# Substitutions in a minibinder against ribosomal protein L12

The target is 50S ribosomal protein L12 from Actinomycetes.

Target sequence: MGIFGPNKYDLLETRVRRLEALVAQLAAGESVDVSPGGLAGLHPDARSQAQLLKQQGKAIQAIKFVREQTGLGLREAKELVDGL

Starting binder: DDDDDEEKEEIRELMKMAKPAVKSLVKRVASGGFDDEARKKILDYAEEILIIIMIIIEKLRKLEDKEFAEKMLDQLEKHLDIIEPAIEILMKKQ

Backbone model:
């Protein structure tokens, strides 16, 4: 149990993770199983676009783009963009 | 301090992205066309919303200003209250 018991961060995160699982189930048969190998898993053109978005101060758009290109989980896509 | 202000601005940007995405999800689910193309677009919007919300939760967990964080969590909860039934409608096969 955390400092405040099941705090609201954990409660909402649990709801998000359940919804992520439902969305993945609905997309059954859609193959986006790309190994999240950092920059190695991102096509060079897509990497350049993500870097451009980041340079423009559009980090959220860069994260969205990377998730769209790679199928990575949210945290993994953010880590990839942070590393650019 | 200055780090909190920068994080708050990033959070505000994410909140601005979340609201119209939630509206678009509801609109597409309400339109009732669930062929493969419509289904893919609805799932894309749902994915975008979940990305935004998860990032916001992660940033709010680290924020020192807990009053601001609580206000943002309340807004996120309202978004999830809307999103969850919309996704569950997609789960039902007609």
């Amino acid at each position: 149990m955390g400092i405040f018991g099941p705090n609201k961060y954990d409660l909402l995160e649990t709801r998000v993770r359940r919804l992520e699982a439902l969305v993945a189930q609905l997309a059954a048969g859609e193959s986006v199983d790309v190994s999240p190998g950092g920059l190695a898993g991102l096509h060079p053109d897509a990497r350049s676009q993500a870097q451009l978005l980041k340079q423009q101060g559009k980090a959220i758009q860069a994260i969205k783009f990377v998730r769209e290109q790679t199928g990575l989980g949210l945290r993994e896509a953010k880590e990839l963009v942070d590393g650019l | 301090d200055d780090d909190d202000d920068e994080e708050k601005e990033e959070i505000r940007e994410l909140m601005k992205m979340a609201k119209p995405a939630v509206k678009s999800l509801v609109k597409r689910v309400a339109s009732g066309g669930f062929d493969d193309e419509a289904r893919k677009k609805i799932l894309d919007y749902a994915e975008e919303i979940l990305i935004i919300i998860m990032i916001i939760i992660e940033k709010l967990r680290k924020l020192e200003d807990k009053e601001f964080a609580e206000k943002m969590l309340d807004q996120l909860e309202k978004h999830l209250d809307i999103i969850e039934p919309a996704i569950e409608i997609l789960m039902k096969k007609q």

All structures and binding effects here are computed rather than measured, and the predictions may be mistaken.

## Along the target's N-terminal helix

The first variant, L43I/E77Y, looks like neither a better nor a worse binder than the starting design in the prediction. On binder helix 2, I43 touches target L26 and A27 just as leucine does. On helix 3, Y77 gives up a salt bridge with target K8 but hydrogen-bonds to the backbone of target K8 and L12, plausibly an even trade. The starting design remains the incumbent, the best so far.

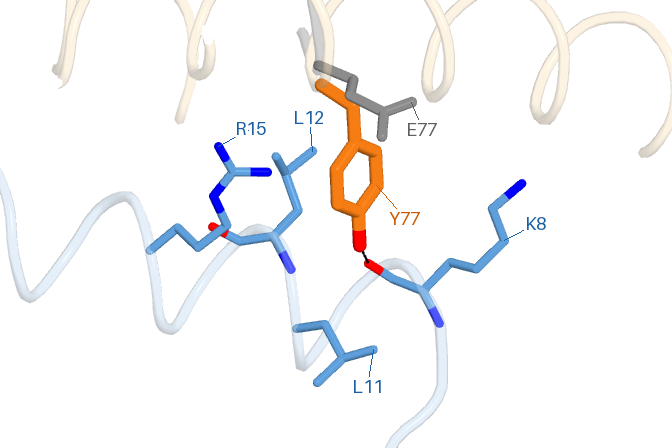
E77Y beside target K8, L11, L12 and R15, with the old side chain gray, the new one orange and target residues blue. These views use one predicted model apiece and draw its polar contacts as dashes; only those that persist from model to model count as bonds in the text.

With M54L/L76S/K93N, predicted affinity goes up, and this variant becomes the incumbent. The binder shifts, and position 54 on helix 2 moves from target L74 to target E13 and V16. Neither S76 nor N93 makes a lasting contact. Leucine, less flexible than methionine, may suit the new seat, but the effects of these substitutions cannot be separated.

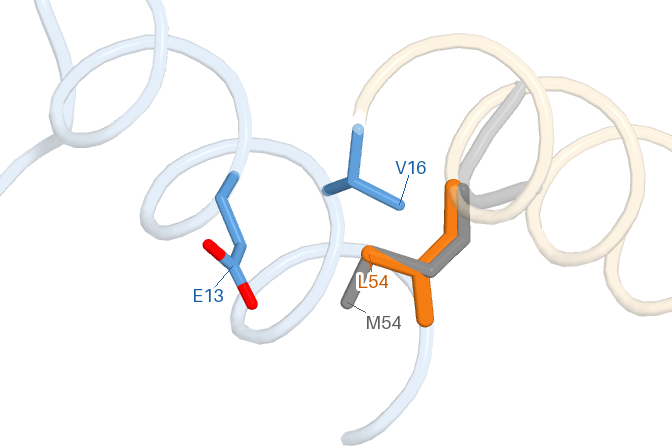
M54L near target E13 and V16, with the old binder laid onto the new pose.

The E84K change is predicted to hurt binding and is dropped. E84, on helix 3, forms a salt bridge with target R15 and rests against target L19. The variant has no reliable placement on the target, so its contacts are unknown, but lysine facing arginine would turn attraction into repulsion.

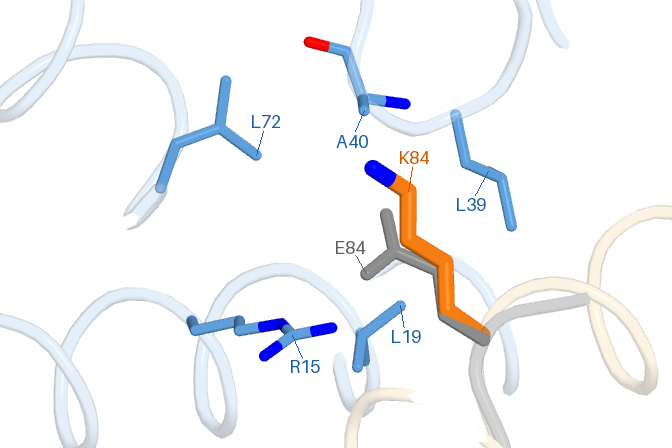
E84K laid onto the earlier pose, with target R15 and L19 among the residues drawn.

I'd call D81W neutral for predicted binding, so the incumbent stays. Tryptophan loses the aspartate's salt bridge with target R15 and finds no partner. Binder E77 switches from target K8 to R15, which may cover the loss.

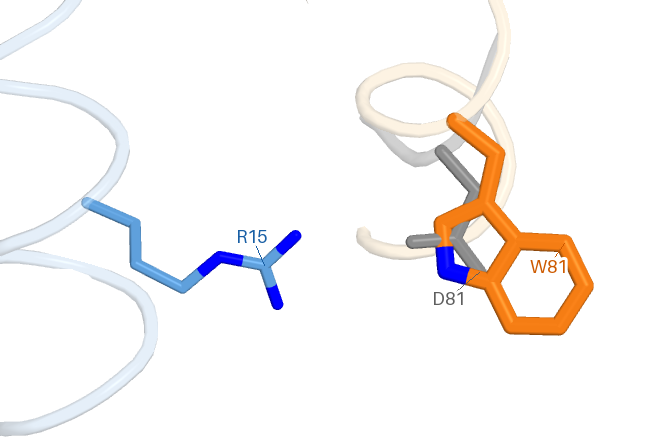
D81W near target R15, with the old binder laid onto the new pose.

## Around binder positions 58 and 87

The E58L variant looks like a better binder in the model and is carried forward. On helix 2, E58 sits near the like charge of target E13, whereas leucine lies against target R75 and K78, whose long side chains offer nonpolar surface. Binder D44 and E48 also gain salt bridges with target K64. Position 58 seems more useful when it engages the basic pair.

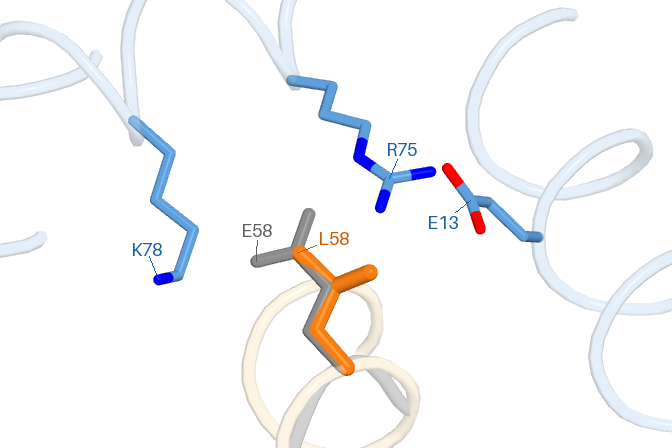
E58L with target E13, R75 and K78, the old binder laid onto the new pose.

For A38I/D74E/I87L, predicted affinity is flat, and the incumbent holds. Position 38 stays off the interface, and E74 loses the aspartate's salt bridge with target K8. Position 87, on helix 3, leaves target L19, keeps V23 and reaches L22 and L26, exchanging one hydrophobic seat for another.

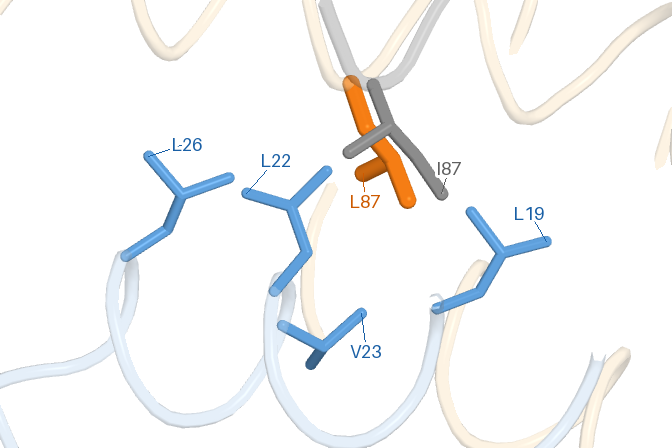
I87L among target L19, L22, V23 and L26.

The I55M/L58D/I87L change helps predicted binding, and all three substitutions are kept. M55 retains target K78 but leaves I63, while L87 settles against target L22 and L26. D58 forms salt bridges with target R75 and K78, despite lying near target E13 and D82. Being shorter than the original glutamate, aspartate may position its charge better, though no variant tests it alone.

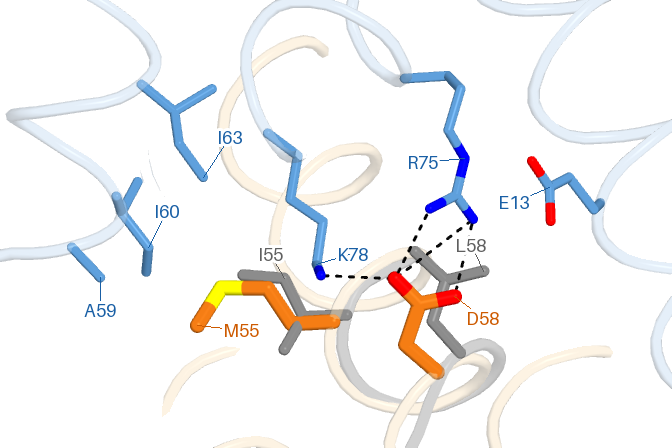
L58D and I55M with target E13, A59, I60, I63, R75 and K78.

I'd call L87Y a heavy loser for predicted binding, and it is discarded. Tyrosine contacts target L19 and V23 in place of L22 and L26. Farther away, binder L50 loses target L74, and D58 loses its salt bridge with target R75. Since isoleucine and leucine are both tolerated here, the bulky ring probably disturbs how the helices sit.

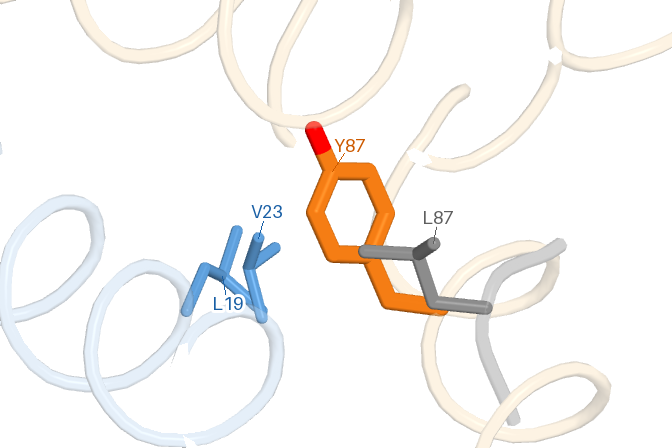
L87Y beside target L19 and V23, with the old binder laid onto the new pose.

## The middle of helix 2 and the interface rim

In the model, I51Y/E77N/L90A looks like a far worse binder than the incumbent and is set aside. Binder I51 nestles among target I60, I63, K64 and L74. In a shifted pose, tyrosine keeps only L74 of these and hydrogen-bonds to target K78. N77 trades target L12 for hydrogen bonds to R15, and A90 no longer reaches target L26. The polar gains apparently cannot replace the lost packing.

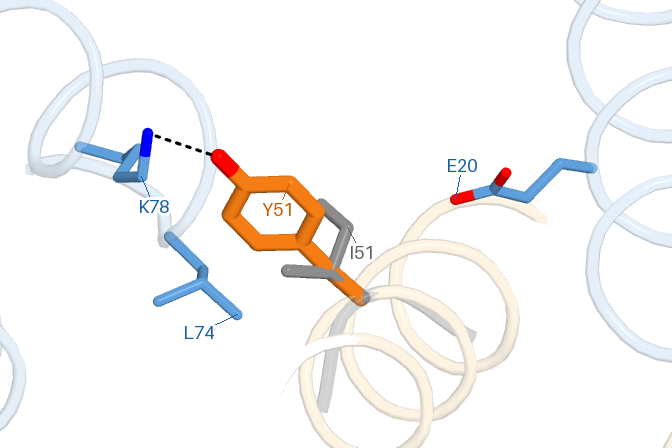
I51Y near target E20, L74 and K78, with the old binder laid onto the new pose.

With A46E/A69R, predicted affinity falls sharply, so neither substitution stays. E46 only grazes target V23, as alanine does, and R69 gains a hydrogen bond to target Y9. These local contacts do not explain the drop. Elsewhere, binder R39 loses its hydrogen bond to the backbone of target L26, and binder E47 loses its salt bridge with target R67, suggesting a wider disturbance.

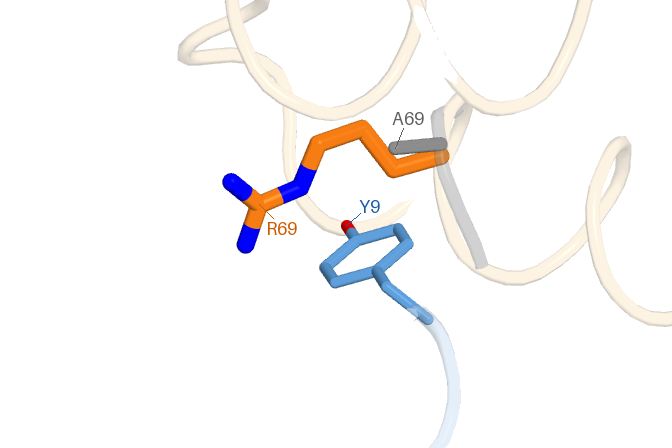
A69R beside target Y9, with the old binder laid onto the new pose.

The D44P/E70W/D74S change is expected to hurt binding and is not kept. Each substitution removes a salt bridge: D44 with target K64, and E70 and D74 with target K8, although W70 still touches that lysine. Proline may also distort helix 2, since it lacks the amide hydrogen a helix uses. The blame cannot be pinned on any one of them.

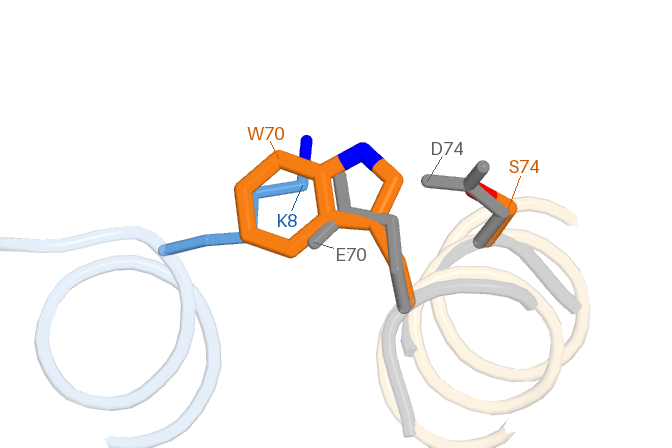
E70W and D74S near target K8, with the old binder laid onto the new pose.

## Helix 1 and the helix 2 contact face

I'd call E6A/K23A a winner for predicted binding, and it becomes the incumbent. Both positions lie on binder helix 1, and neither has a lasting target contact before or after. Alanine favors helices and might steady the fold, but the contacts offer no explanation.

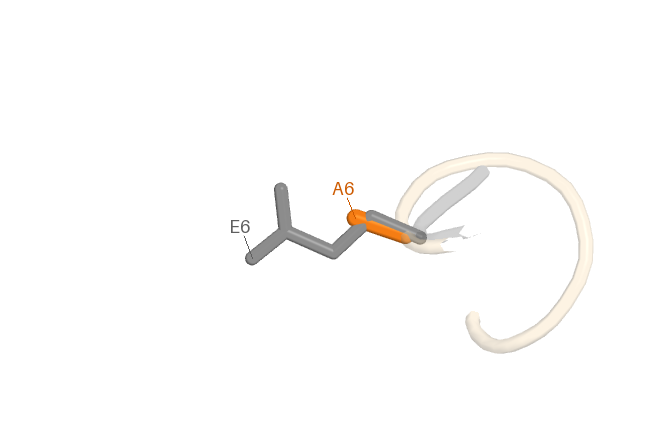
E6A, with no target residue close enough to be drawn.

The I51N variant looks like a much worse binder in the prediction and is dropped. Asparagine abandons target I60, I63, K64 and L74 and only brushes E20 as the binder shifts. This single substitution suggests that the site needs a hydrophobic side chain, since a small amide fills it poorly and is costly to remove from water.

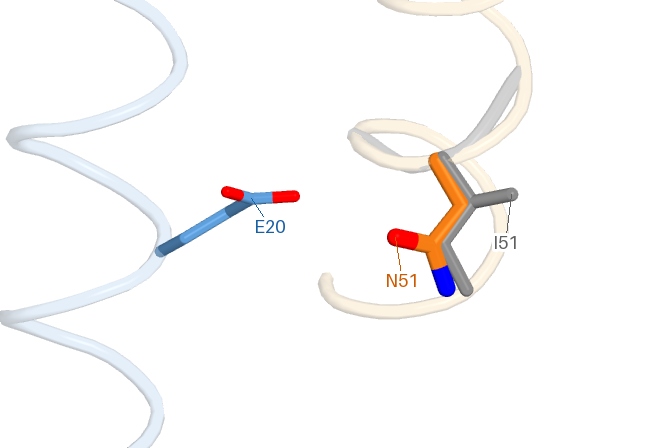
I51N near target E20, with the old binder laid onto the new pose.

For R39V/L90Q, predicted affinity is far down, and the incumbent stands. Valine cannot make the arginine's hydrogen bond to the backbone of target L26. Q90 still touches L26, but brings a polar group to a nonpolar contact. Either could loosen this end of the interface, and binder contacts with target I60 and K64 also rearrange.

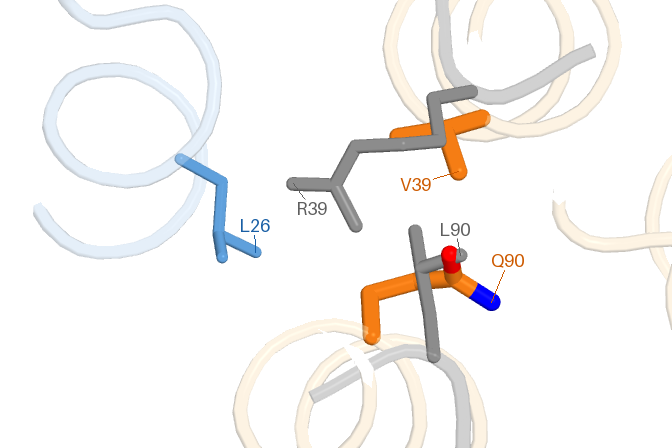
L90Q and R39V around target L26, with the old binder laid onto the new pose.

The L43I/E47I/L80A change hurts predicted binding and is discarded. I43 keeps target L26 but loses V23 and A27. I47 touches target V23 and K64 but cannot form a salt bridge with R67. A80 retains target R15 while falling short of L12 and L19. Because L43I also appears in a neutral variant, the other substitutions are the likelier causes.

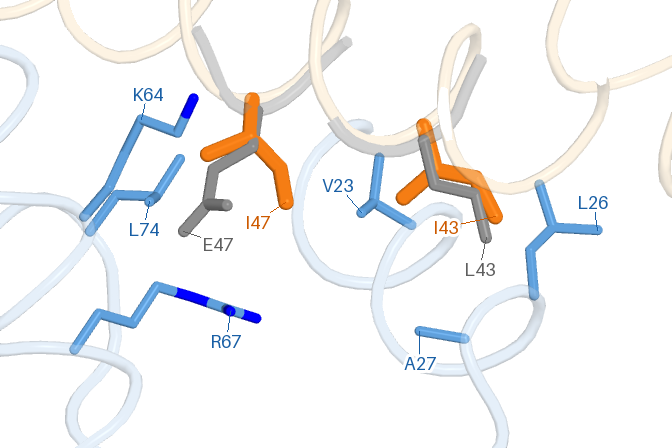
E47I and L43I with target V23, L26, A27, K64, R67 and L74.

I'd call I53V/R61N a winner for predicted binding, and both are carried forward. Though smaller, V53 packs against target L12 and V16, which isoleucine only skims, and binder L54 also gains V16. N61 keeps target Y9 and gives up salt bridges with target D10 and E13, but also ends the arginine's closeness to the like charge of target R75. Snugger packing or less repulsion may outweigh the lost bridges.

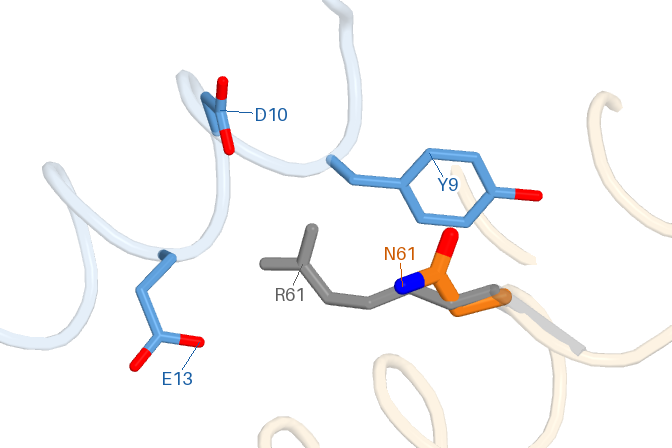
R61N beside target Y9, D10 and E13.

## Facing the target's arginines

The E47Q variant looks like a worse binder than the incumbent in the model, and glutamate stays. Glutamine still touches target K64 and L74 but loses both the packing and the salt bridge with R67. The side chains are nearly the same size, so the negative charge is probably what matters in this pose.

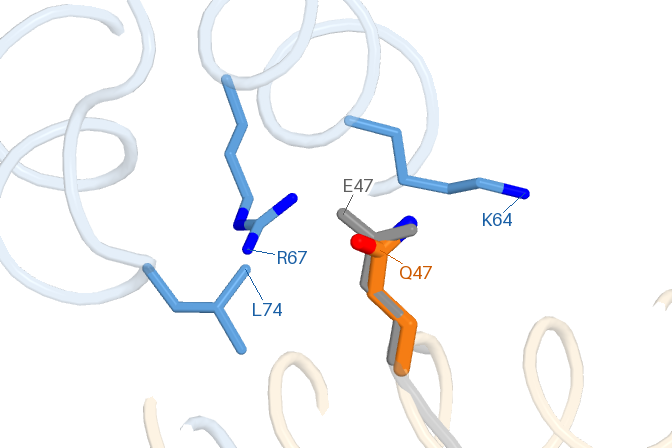
E47Q with target K64, R67 and L74.

With E70L/L80P/E84Q, predicted affinity drops steeply, and the variant is set aside. It has no dependable pose from which to read new contacts. In the incumbent, E70 pairs with target K8, E84 pairs with target R15 and R18, and L80 lies against target L12, R15 and L19. Removing both charges while putting proline into helix 3 plausibly undermines that whole face.

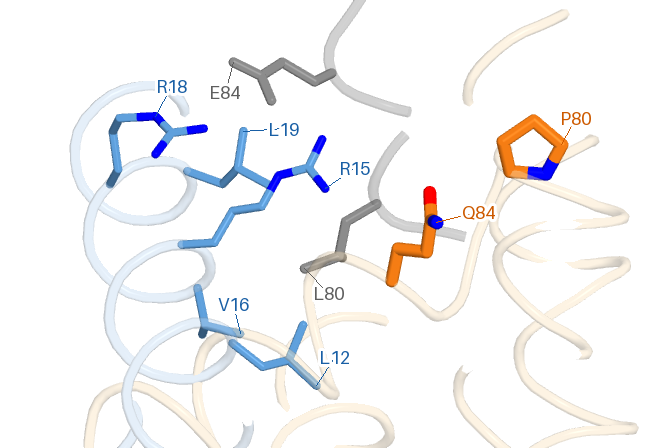
L80P and E84Q laid onto the earlier pose, with target L12, R15, V16, R18 and L19.

The L54E/E84L change is predicted to hurt binding badly and is not kept. Position 54 loses target V16, L74 and R75, and its new charge lies near acidic target E13 and E20. L84 keeps target L19 but forfeits the salt bridges with R15 and R18. Binder L50 and V53 also lose contacts. Both substitutions appear mismatched to their surroundings, though neither is tested alone.

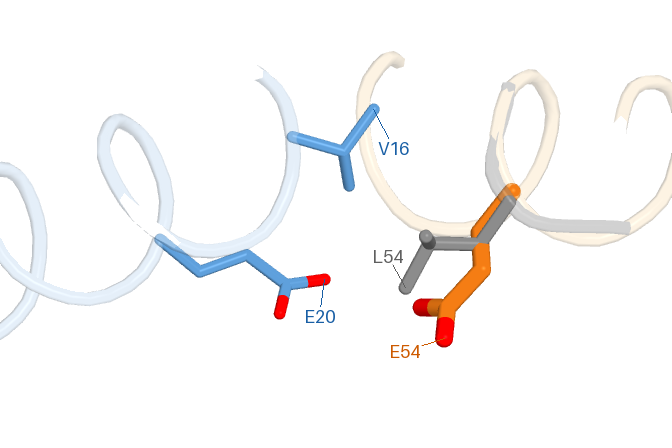
L54E near target V16 and E20, with the old binder laid onto the new pose.

## What the target asks of a binder

The best design overall is the incumbent established by I53V/R61N. Relative to the start, it carries E6A/K23A/I53V/M54L/I55M/E58D/R61N/L76S/I87L/K93N, and it is predicted to bind far better, with a confidently modelled interface.

Final binder: DDDDDAEKEEIRELMKMAKPAVASLVKRVASGGFDDEARKKILDYAEEILIIVLMIIDKLNKLEDKEFAEKMLDQSEKHLDIIEPALEILMKNQ

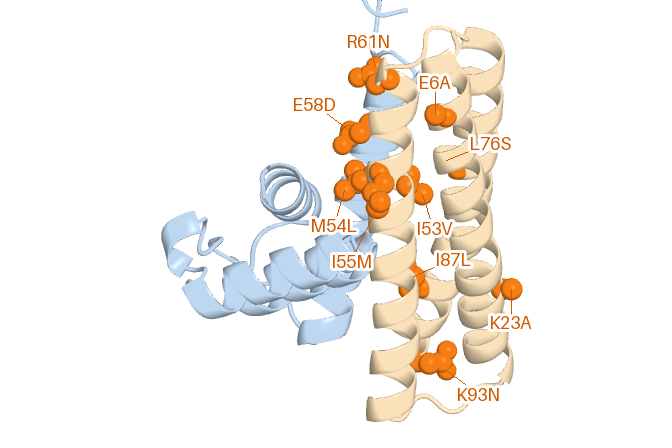
The final complex, with the target pale blue, the binder pale orange and side chains that differ from the start as orange spheres.

The predictions favor an aliphatic center on binder helix 2. I51 fits among target I60, I63, K64 and L74, L50 and L54 span target V16 and L74, and V53 meets target L12 and V16. Helix 3 extends the hydrophobic face, with L80 against target L12 and L19, and L87, L90 and M91 around target L22 and L26. Binder R39 adds a hydrogen bond to the backbone of that L26.

Around this center, the predictions favor acidic binder residues facing the target's basic ones: E47 at R67, D58 at R75 and K78, and E84 at R15 and R18. Single substitutions support the charges at 47 and 84 most directly. Not every salt bridge seems necessary, since those from binder positions 61, 77 and 81 are lost in variants that do as well or better.

The predictions disfavor asparagine at binder position 51, tyrosine at 87, lysine at 84 and an uncharged residue at 47. On the weaker evidence of combined substitutions, they also argue against tyrosine at 51, an acid at 54, prolines within the contact helices, and stripping the binder's contacts with target L26.